Computed Replacements at the Interface of a Nanobody and a Rhococcus Sulfur Carrier Protein

The target was the sulfur carrier subunit of molybdopterin synthase from Rhodococcus, a small protein that may be shown here as a single domain. The binder was a nanobody of 112 residues. Both chains are numbered sequentially as shown.

Target sequence: MVEVRYFAGAKDASGCASETFELPEGSDLTALRAAVLDRHGTALEDVLRVSAFLVGDALTRDLSTTVGDRVDVLPPFAGG

Starting nanobody sequence: EVQLVESGGGLVQAGGSLRLSCVASGIDIDLYWMAWYRQPPGNERDWVATILDEDELYADSVKGRFTVSRDNAKNTLYLQMNSLEPEDTATYYCWDLEGDIWGQGTLVTVSS

Structure prediction before any mutation:
């Protein structure tokens, strides 16, 4: 189970502050992004393209980063 | 050019408090995720906290003790550190996520 939390414009576009996904152990941000887009469709596509992610205590844009129990989605601007 | 200048570090006893400041120039801090990192002696830099608008995120080790904030009129980022522990000893840096710009750091030493 991976908890995904949405901030700034991602919260507005997703319609929720957080949700959970089931991903295989060892999945990376690429897999997580695909799962998020599968659930929410194009509403989050542009936001996810430009966002950074907080994975545990690592702020990153590297999609090969293995996810843990929680990922925060941080778009570069508050919204717009 | 973007510059970030940290201040407010010093020597403090365990259980004490300090407030760090980061004065920014060349960037408007209310438009971007700003972060605090710390580098304990002999270790890598660890993320501490980040802020944009009303959204504040904290590393688990500092939750409930540290508060990140900003004063947009002064273009200044703050870190209020309470209930300090020796494990909080580090050089603290502010960081601009979008521009990948670091300050020079301010040393915090927490004695037992």
């Amino acid at each position: 189970m991976v908890e995904v939390r949405y901030f700034a414009g991602a919260k507005d576009a997703s319609g929720c502050a957080s949700e959970t996904f089931e991903l295989p152990e060892g999945s990376d941000l690429t897999a997580l992004r695909a799962a998020v887009l599968d659930r929410h469709g194009t509403a989050l596509e542009d936001v996810l393209r430009v966002s950074a992610f907080l994975v545990g205590d690592a702020l990153t844009r590297d999609l090969s980063t293995t996810v843990g129990d929680r990922v925060d989605v941080l778009p570069p601007f508050a919204g717009g | 050019e973007v510059q970030l200048v940290e201040s407010g570090g010093g020597l403090v006893q365990a259980g004490g408090s300090l407030r760090l400041s980061c004065v920014a120039s060349g960037i408007d801090i209310d438009l971007y995720w700003m972060a605090w990192y710390r580098q304990p002696p002999g270790n890598e830099r660890d993320w501490v906290a980040t802020i944009l608008d009303e959204d504040e995120l904290y590393a688990d080790s500092v939750k409930g003790r540290f508060t990140v904030s900003r004063d947009n009129a002064k273009n200044t980022l703050y870190l209020q550190m309470n209930s300090l522990e020796p494990e909080d000893t580090a050089t603290y840096y502010c960081w601009d996520l979008e521009g990948d710009i670091w300050g020079q750091g301010t040393l915090v030493t927490v004695s037992s």

Everything reported here about binding, structures and outcomes alike, was computed and not measured; whether any of these designs binds in reality is unknown.

In the starting model, the nanobody covered a largely apolar face of the target, made of strand residues such as F7, L54, L59 and L74 and the closing loop from P75 onward. Binder W33, in CDR1, lay against target F7, L74 and P76, and its side chain hydrogen-bonded to the backbone of P75. In CDR2, binder L57 sat among F7, L54 and L74, L52 touched F77, and D55 met F7 while its side chain hydrogen-bonded to the backbone of A8. Framework W47 covered L54 and D57. In CDR3, L97 rested on A52 and L59, and E98 formed a salt bridge with R61. One blemish was framework K63, which lay near the like-charged R70 of the target.

1. Here T50R was examined. T50, in CDR2, made only marginal contact with target L59. Predicted binding was greatly diminished by the replacement, and the starting design remained the best design so far. The model gave no reliable placement for R50, so its contacts cannot be read. A long, charged side chain may have been poorly suited to a spot beside an apolar leucine.

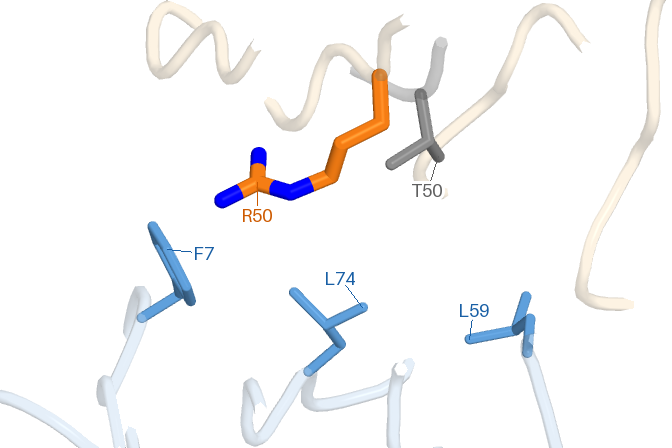
Close-up of T50R, with the old side chain in gray, the new one in orange and target residues F7, L59 and L74 in blue. Only one of the repeated predictions is pictured each time, with dashes for its possible hydrogen bonds; some don't hold up in repeat predictions, and the text doesn't count them.

2. The next design carried L31F in CDR1, where L31 grazed target P76 and F77. The verdict on L31F was essentially unchanged predicted binding, and the replacement was not kept. F31 grazed the same two residues, while L52 lost its contact with F77. The exchange of one apolar side chain for another at a lightly used position probably altered little.

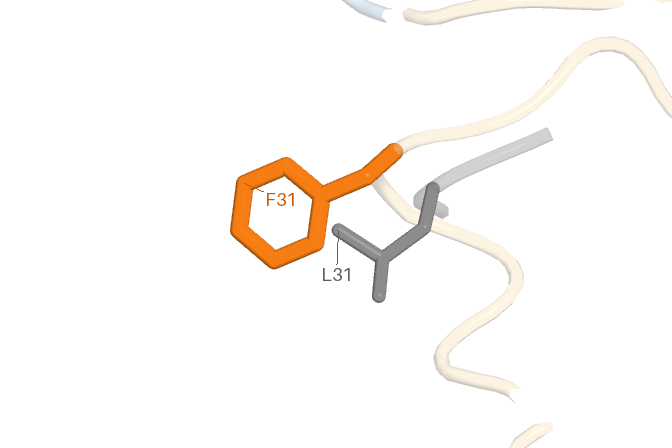
Close-up of L31F, with no target residue near enough to be drawn.

3. L31D/T50Y/D55I combined three replacements. L31 grazed P76 and F77, T50 grazed L59, and D55 touched F7 and hydrogen-bonded through its side chain to the backbone of A8. It seemed that the combination, when placed in the best design so far, was highly unfavorable to binding by prediction, and it was dropped. None of the new side chains was placed dependably. Isoleucine cannot replace the side-chain hydrogen bond of D55, which may have contributed, but the three effects cannot be separated.

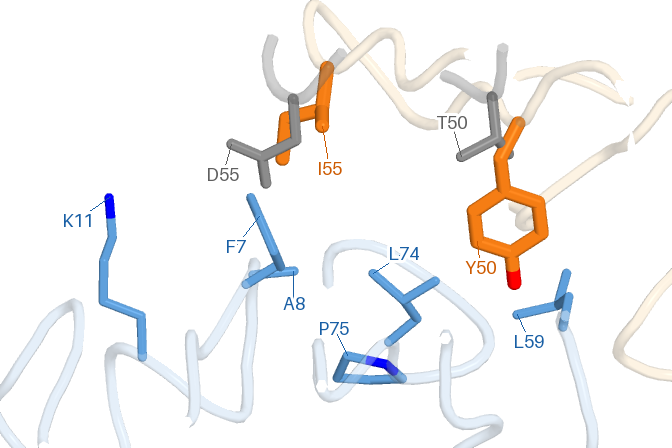
Close-up of D55I and T50Y, with target residues F7, A8, K11, L59, L74 and P75.

4. L31Q/D55A/L57R changed the same CDR1 position and two in CDR2. Besides the contacts already described for L31 and D55, it replaced L57, which sat against F7, L54 and L74. The combination was predicted to weaken binding to the target, and the best design so far stayed as it was. The new side chains again had no trustworthy positions. A charged arginine was probably a poor substitute for leucine among apolar residues, though the design does not isolate its share.

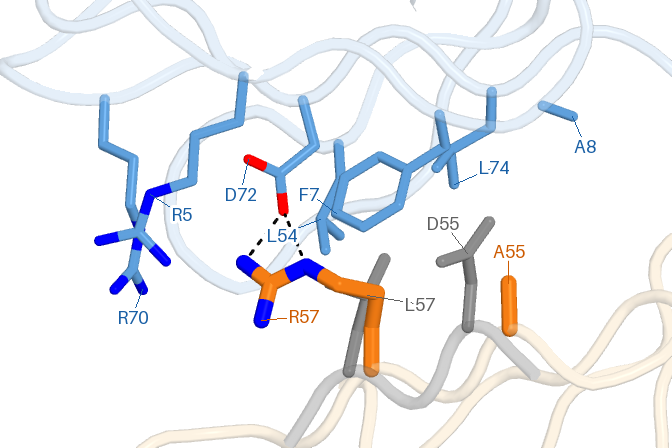
Close-up of L57R and D55A, with target residues R5, F7, A8, L54, R70, D72 and L74.

5. Here E98D was examined. E98, in CDR3, formed a salt bridge with target R61. Predicted binding was almost unaffected by the replacement, which was not carried forward. D98 kept the salt bridge and also touched P76. Elsewhere, L31 gained contact with F77, whereas L52 lost its own and D55 lost its hydrogen bond to A8. Retention of the negative charge probably explains much of the tolerance.

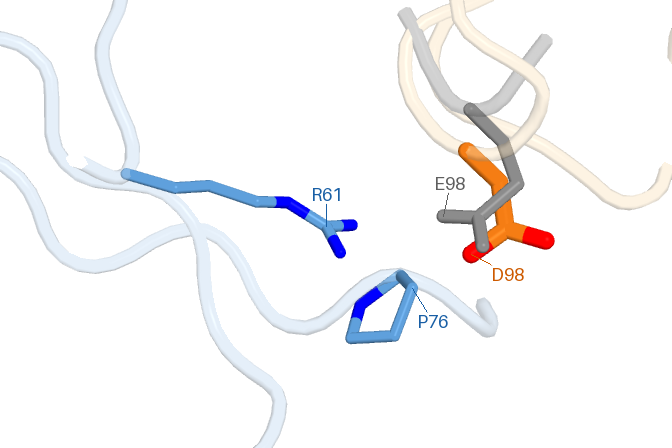
Close-up of E98D, with target residues R61 and P76.

6. Y32R/L52I/D55G spanned CDR1 and CDR2. Y32 grazed P76 and F77, L52 touched F77, and D55 made its contacts with F7 and A8. The verdict on the combination was much reduced predicted binding, and the best design so far was retained. No dependable contacts could be assigned to the new residues. Glycine removes the side chain that had hydrogen-bonded to A8, a possible cause of the loss, but the other two replacements may have mattered as much.

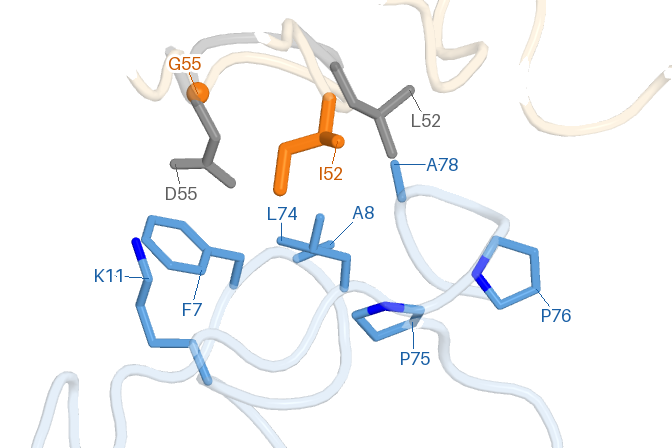
Close-up of L52I and D55G, with the variant laid onto the earlier design's pose and target residues F7, A8, K11, L74, P75, P76 and A78.

7. W33L replaced the CDR1 tryptophan that covered F7, L74 and P76 and hydrogen-bonded to the backbone of P75. It seemed that W33L, when placed in the best design so far, was highly favorable to binding by prediction, and it became the new best. L33 kept L74 and P76 and formed a backbone-to-backbone hydrogen bond with P76. Similar backbone pairing arose between L31 and A78, L52 reached A8, and the D53 side chain hydrogen-bonded to the backbone of G79. In exchange, D55 lost its bond to A8, L97 its contact with L59, and E98 its salt bridge. The smaller apolar side chain may have let the neighboring loops fit the target better.

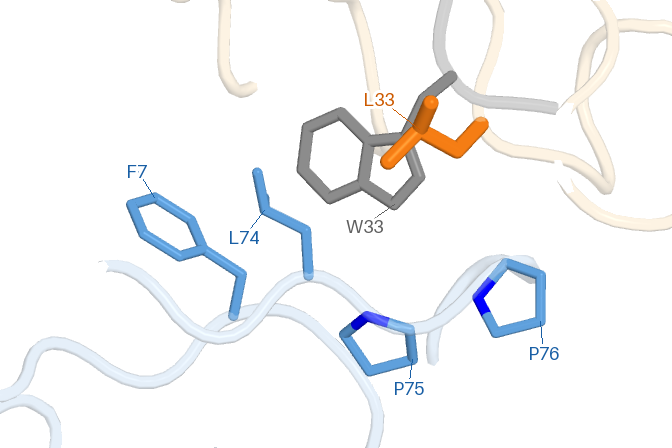
Close-up of W33L, with target residues F7, L74, P75 and P76.

8. L31D was placed in this new background, where L31 held its backbone-to-backbone hydrogen bond with A78. The replacement was predicted to leave binding to the target about the same, and L31 was kept. D31 made the same backbone bond. Because that bond does not involve the side chain, the change from apolar to charged probably mattered little here.

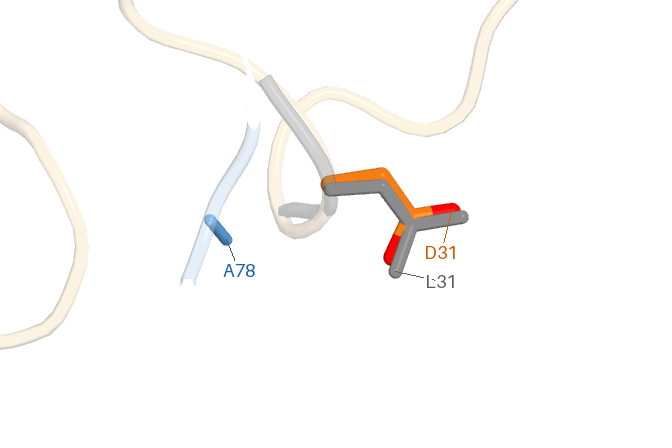
Close-up of L31D, with target residue A78.

9. Here L33D was examined. L33 lay against L74 and P76 and hydrogen-bonded, backbone to backbone, with P76. Predicted binding was greatly diminished by the replacement, so L33 stayed. D33 had no dependable placement. A negative charge was probably unwelcome where the leucine had met apolar residues.

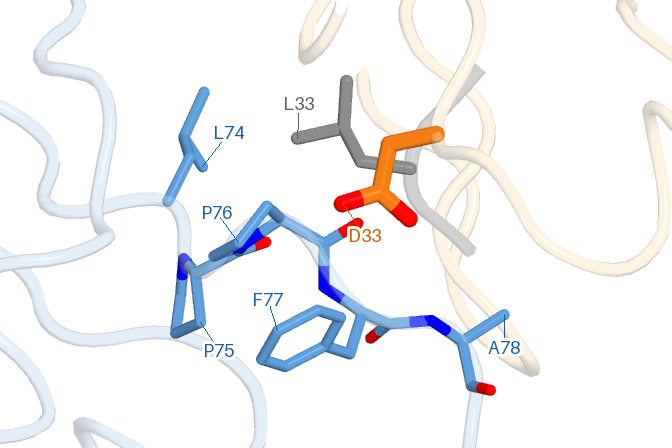
Close-up of L33D, with target residues L74, P75, P76, F77 and A78.

10. L31I/Y32I/L97Q altered two CDR1 residues and one in CDR3. L31 paired with A78 through its backbone, Y32 touched F77, and L97 rested on A52, R61 and P76. The verdict on the combination was reduced predicted binding, and it was set aside. I31 and I32 kept the listed contacts. Q97 held P76 and hydrogen-bonded through its side chain to the backbone of L74, but lost A52 and R61; D53 also lost its bond to G79. A polar side chain may have served less well at 97, although no single replacement can be blamed.

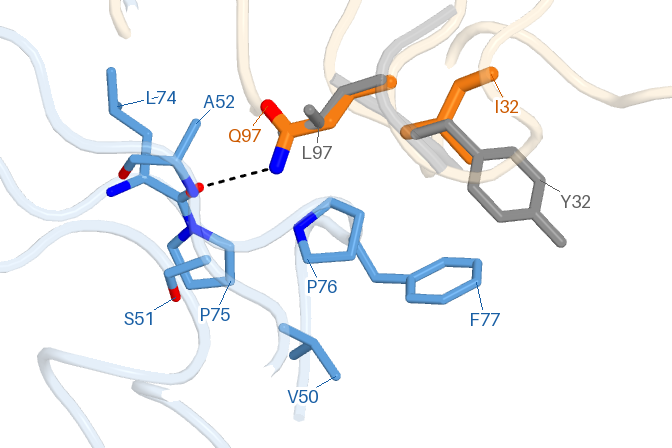
Close-up of L97Q and Y32I, with target residues V50, S51, A52, L74, P75, P76 and F77.

11. Y32W replaced a CDR1 tyrosine that touched target F77. It seemed that Y32W, when placed in the best design so far, was unfavorable to binding by prediction, and Y32 remained. W32 still touched F77, but the hydrogen bond from D53 to G79 disappeared. The larger aromatic group may have disturbed its surroundings, though the contacts only partly account for the result.

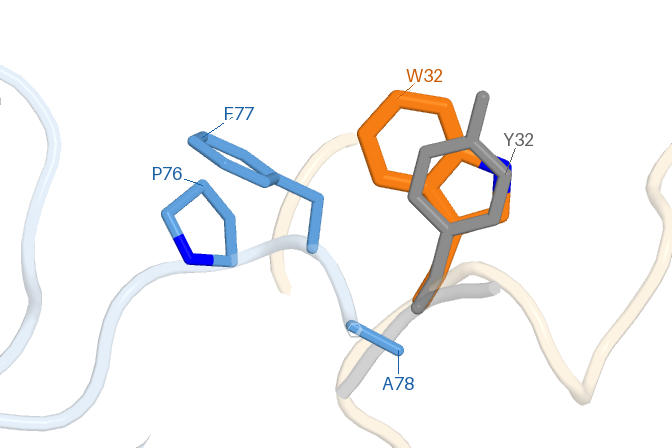
Close-up of Y32W, with target residues P76, F77 and A78.

12. L57H replaced the CDR2 leucine that sat among F7, L54 and L74. It was predicted to weaken binding to the target, and the leucine was kept. H57 touched the same three residues, and L52 even gained contact with L74. The contact pattern alone therefore does not explain the loss; the likelier reason is that histidine is more polar than its apolar surroundings favor.

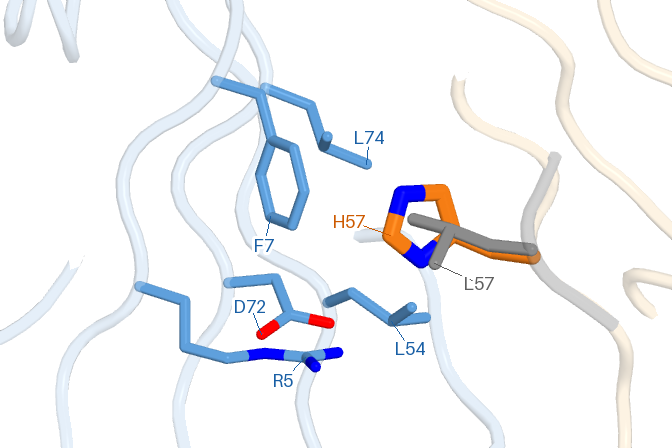
Close-up of L57H, with target residues R5, F7, L54, D72 and L74.

13. Here L33Y/W95M/L97F was examined. L33 made its contacts with L74 and P76, W95 grazed L59, and L97 rested on A52, R61 and P76. Predicted binding was greatly diminished by the combination, which was not kept. Y33 touched L74, P75 and P76, and its side chain hydrogen-bonded to the backbones of L74 and P75. F97 reached A52, L59, T60 and R61, while M95 had no steady contact. L31 lost its backbone bond to A78 and Y32 its contact with F77. Added bulk may have displaced CDR1, but the responsible replacement is not identified.

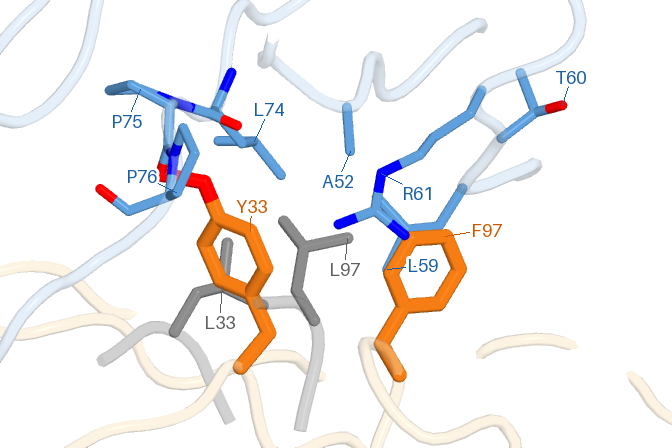
Close-up of L33Y and L97F, with target residues A52, L59, T60, R61, L74, P75 and P76.

14. A59R replaced a small CDR2 residue that touched target D57. The verdict on A59R was improved predicted binding, and it was carried forward as the new best. R59 kept the contact and added a salt bridge with D57. The pairing of opposite charges is the likely reason.

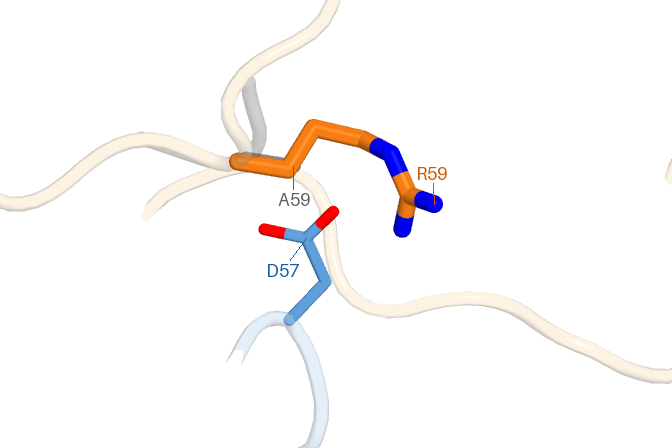
Close-up of A59R, with target residue D57.

15. L31D/L33W/R59A changed two CDR1 residues and returned position 59 to alanine. L31 paired with A78 through its backbone, L33 had its contacts with L74 and P76, and R59 held the salt bridge with D57. It seemed that the combination, when placed in the best design so far, was highly unfavorable to binding by prediction, and it was rejected. W33 touched F7, L74 and P76 and hydrogen-bonded to the backbone of P75, but D31 only grazed F77 and A78, and A59 only grazed D57. L52 lost A8 and P75, and D53 lost A78. Loss of the salt bridge probably contributed, alongside the bulkier residue at 33.

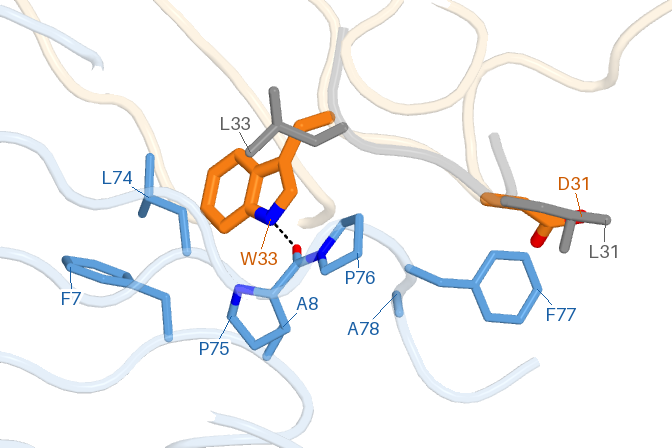
Close-up of L33W and L31D, with target residues F7, A8, L74, P75, P76, F77 and A78.

16. D30A/D53G/L57F changed one CDR1 and two CDR2 residues. D30 grazed A78, D53 touched A78 and hydrogen-bonded to the backbone of G79, and L57 sat among F7, L54 and L74. The combination was predicted to strengthen binding to the target and became the new best. F57 kept all three contacts, while A30 and G53 merely grazed A78. The Y37 side chain gained a hydrogen bond to the backbone of L59, and L52 exchanged P75 for L74; E98 lost F77. An aromatic side chain probably suited the apolar pocket around 57, but its share was not isolated.

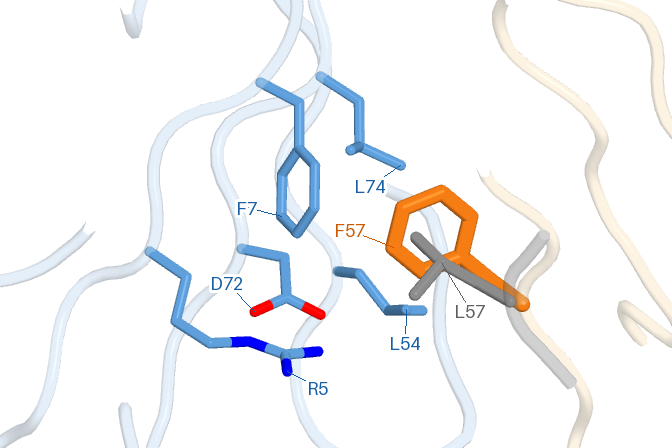
Close-up of L57F, with target residues R5, F7, L54, D72 and L74.

This last design was the overall best, and its predicted binding was far better than that of the starting design. It carried D30A, W33L, D53G, L57F and A59R.

Final nanobody sequence: EVQLVESGGGLVQAGGSLRLSCVASGIDIALYLMAWYRQPPGNERDWVATILGEDEFYRDSVKGRFTVSRDNAKNTLYLQMNSLEPEDTATYYCWDLEGDIWGQGTLVTVSS

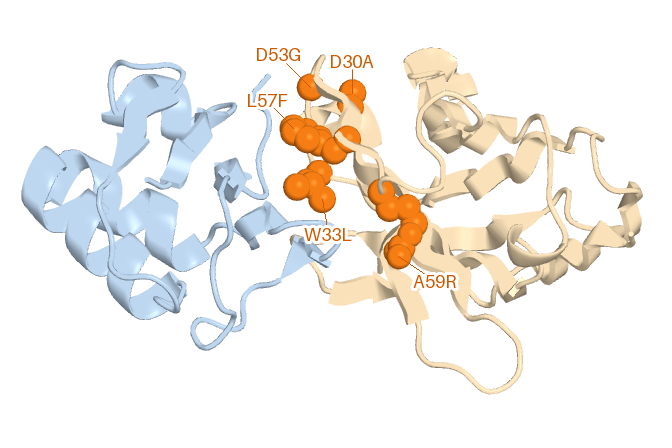
The whole final complex, with the target in pale blue, the binder in pale orange and the side chains that differ from the start as orange spheres.

What the target wants from a binder, as far as these predictions go, is an apolar surface with one well-placed positive charge. Position 33 favored a compact apolar leucine against L74 and P76: aspartate fared far worse alone, and tyrosine and tryptophan did so in combinations. Position 57 favored an apolar side chain among F7, L54 and L74. Histidine was worse alone and arginine worse in company, while phenylalanine appeared in an improved combination. Position 59 favored arginine, which can pair with D57.

Other positions call for more caution. Tyrosine at 32 was preferred to tryptophan, and leucine at 97 was retained, although its alternatives were tested only in combinations. Every design that replaced D55 was worse, but always with other changes present. T50 is best not exchanged for arginine. Position 31 tolerated phenylalanine and aspartate when each was tried alone, in different backgrounds, and aspartate could stand in for glutamate at 98. The predictions thus favor avoiding charge in the apolar center and excess bulk at 33, and placing arginine where it faces D57.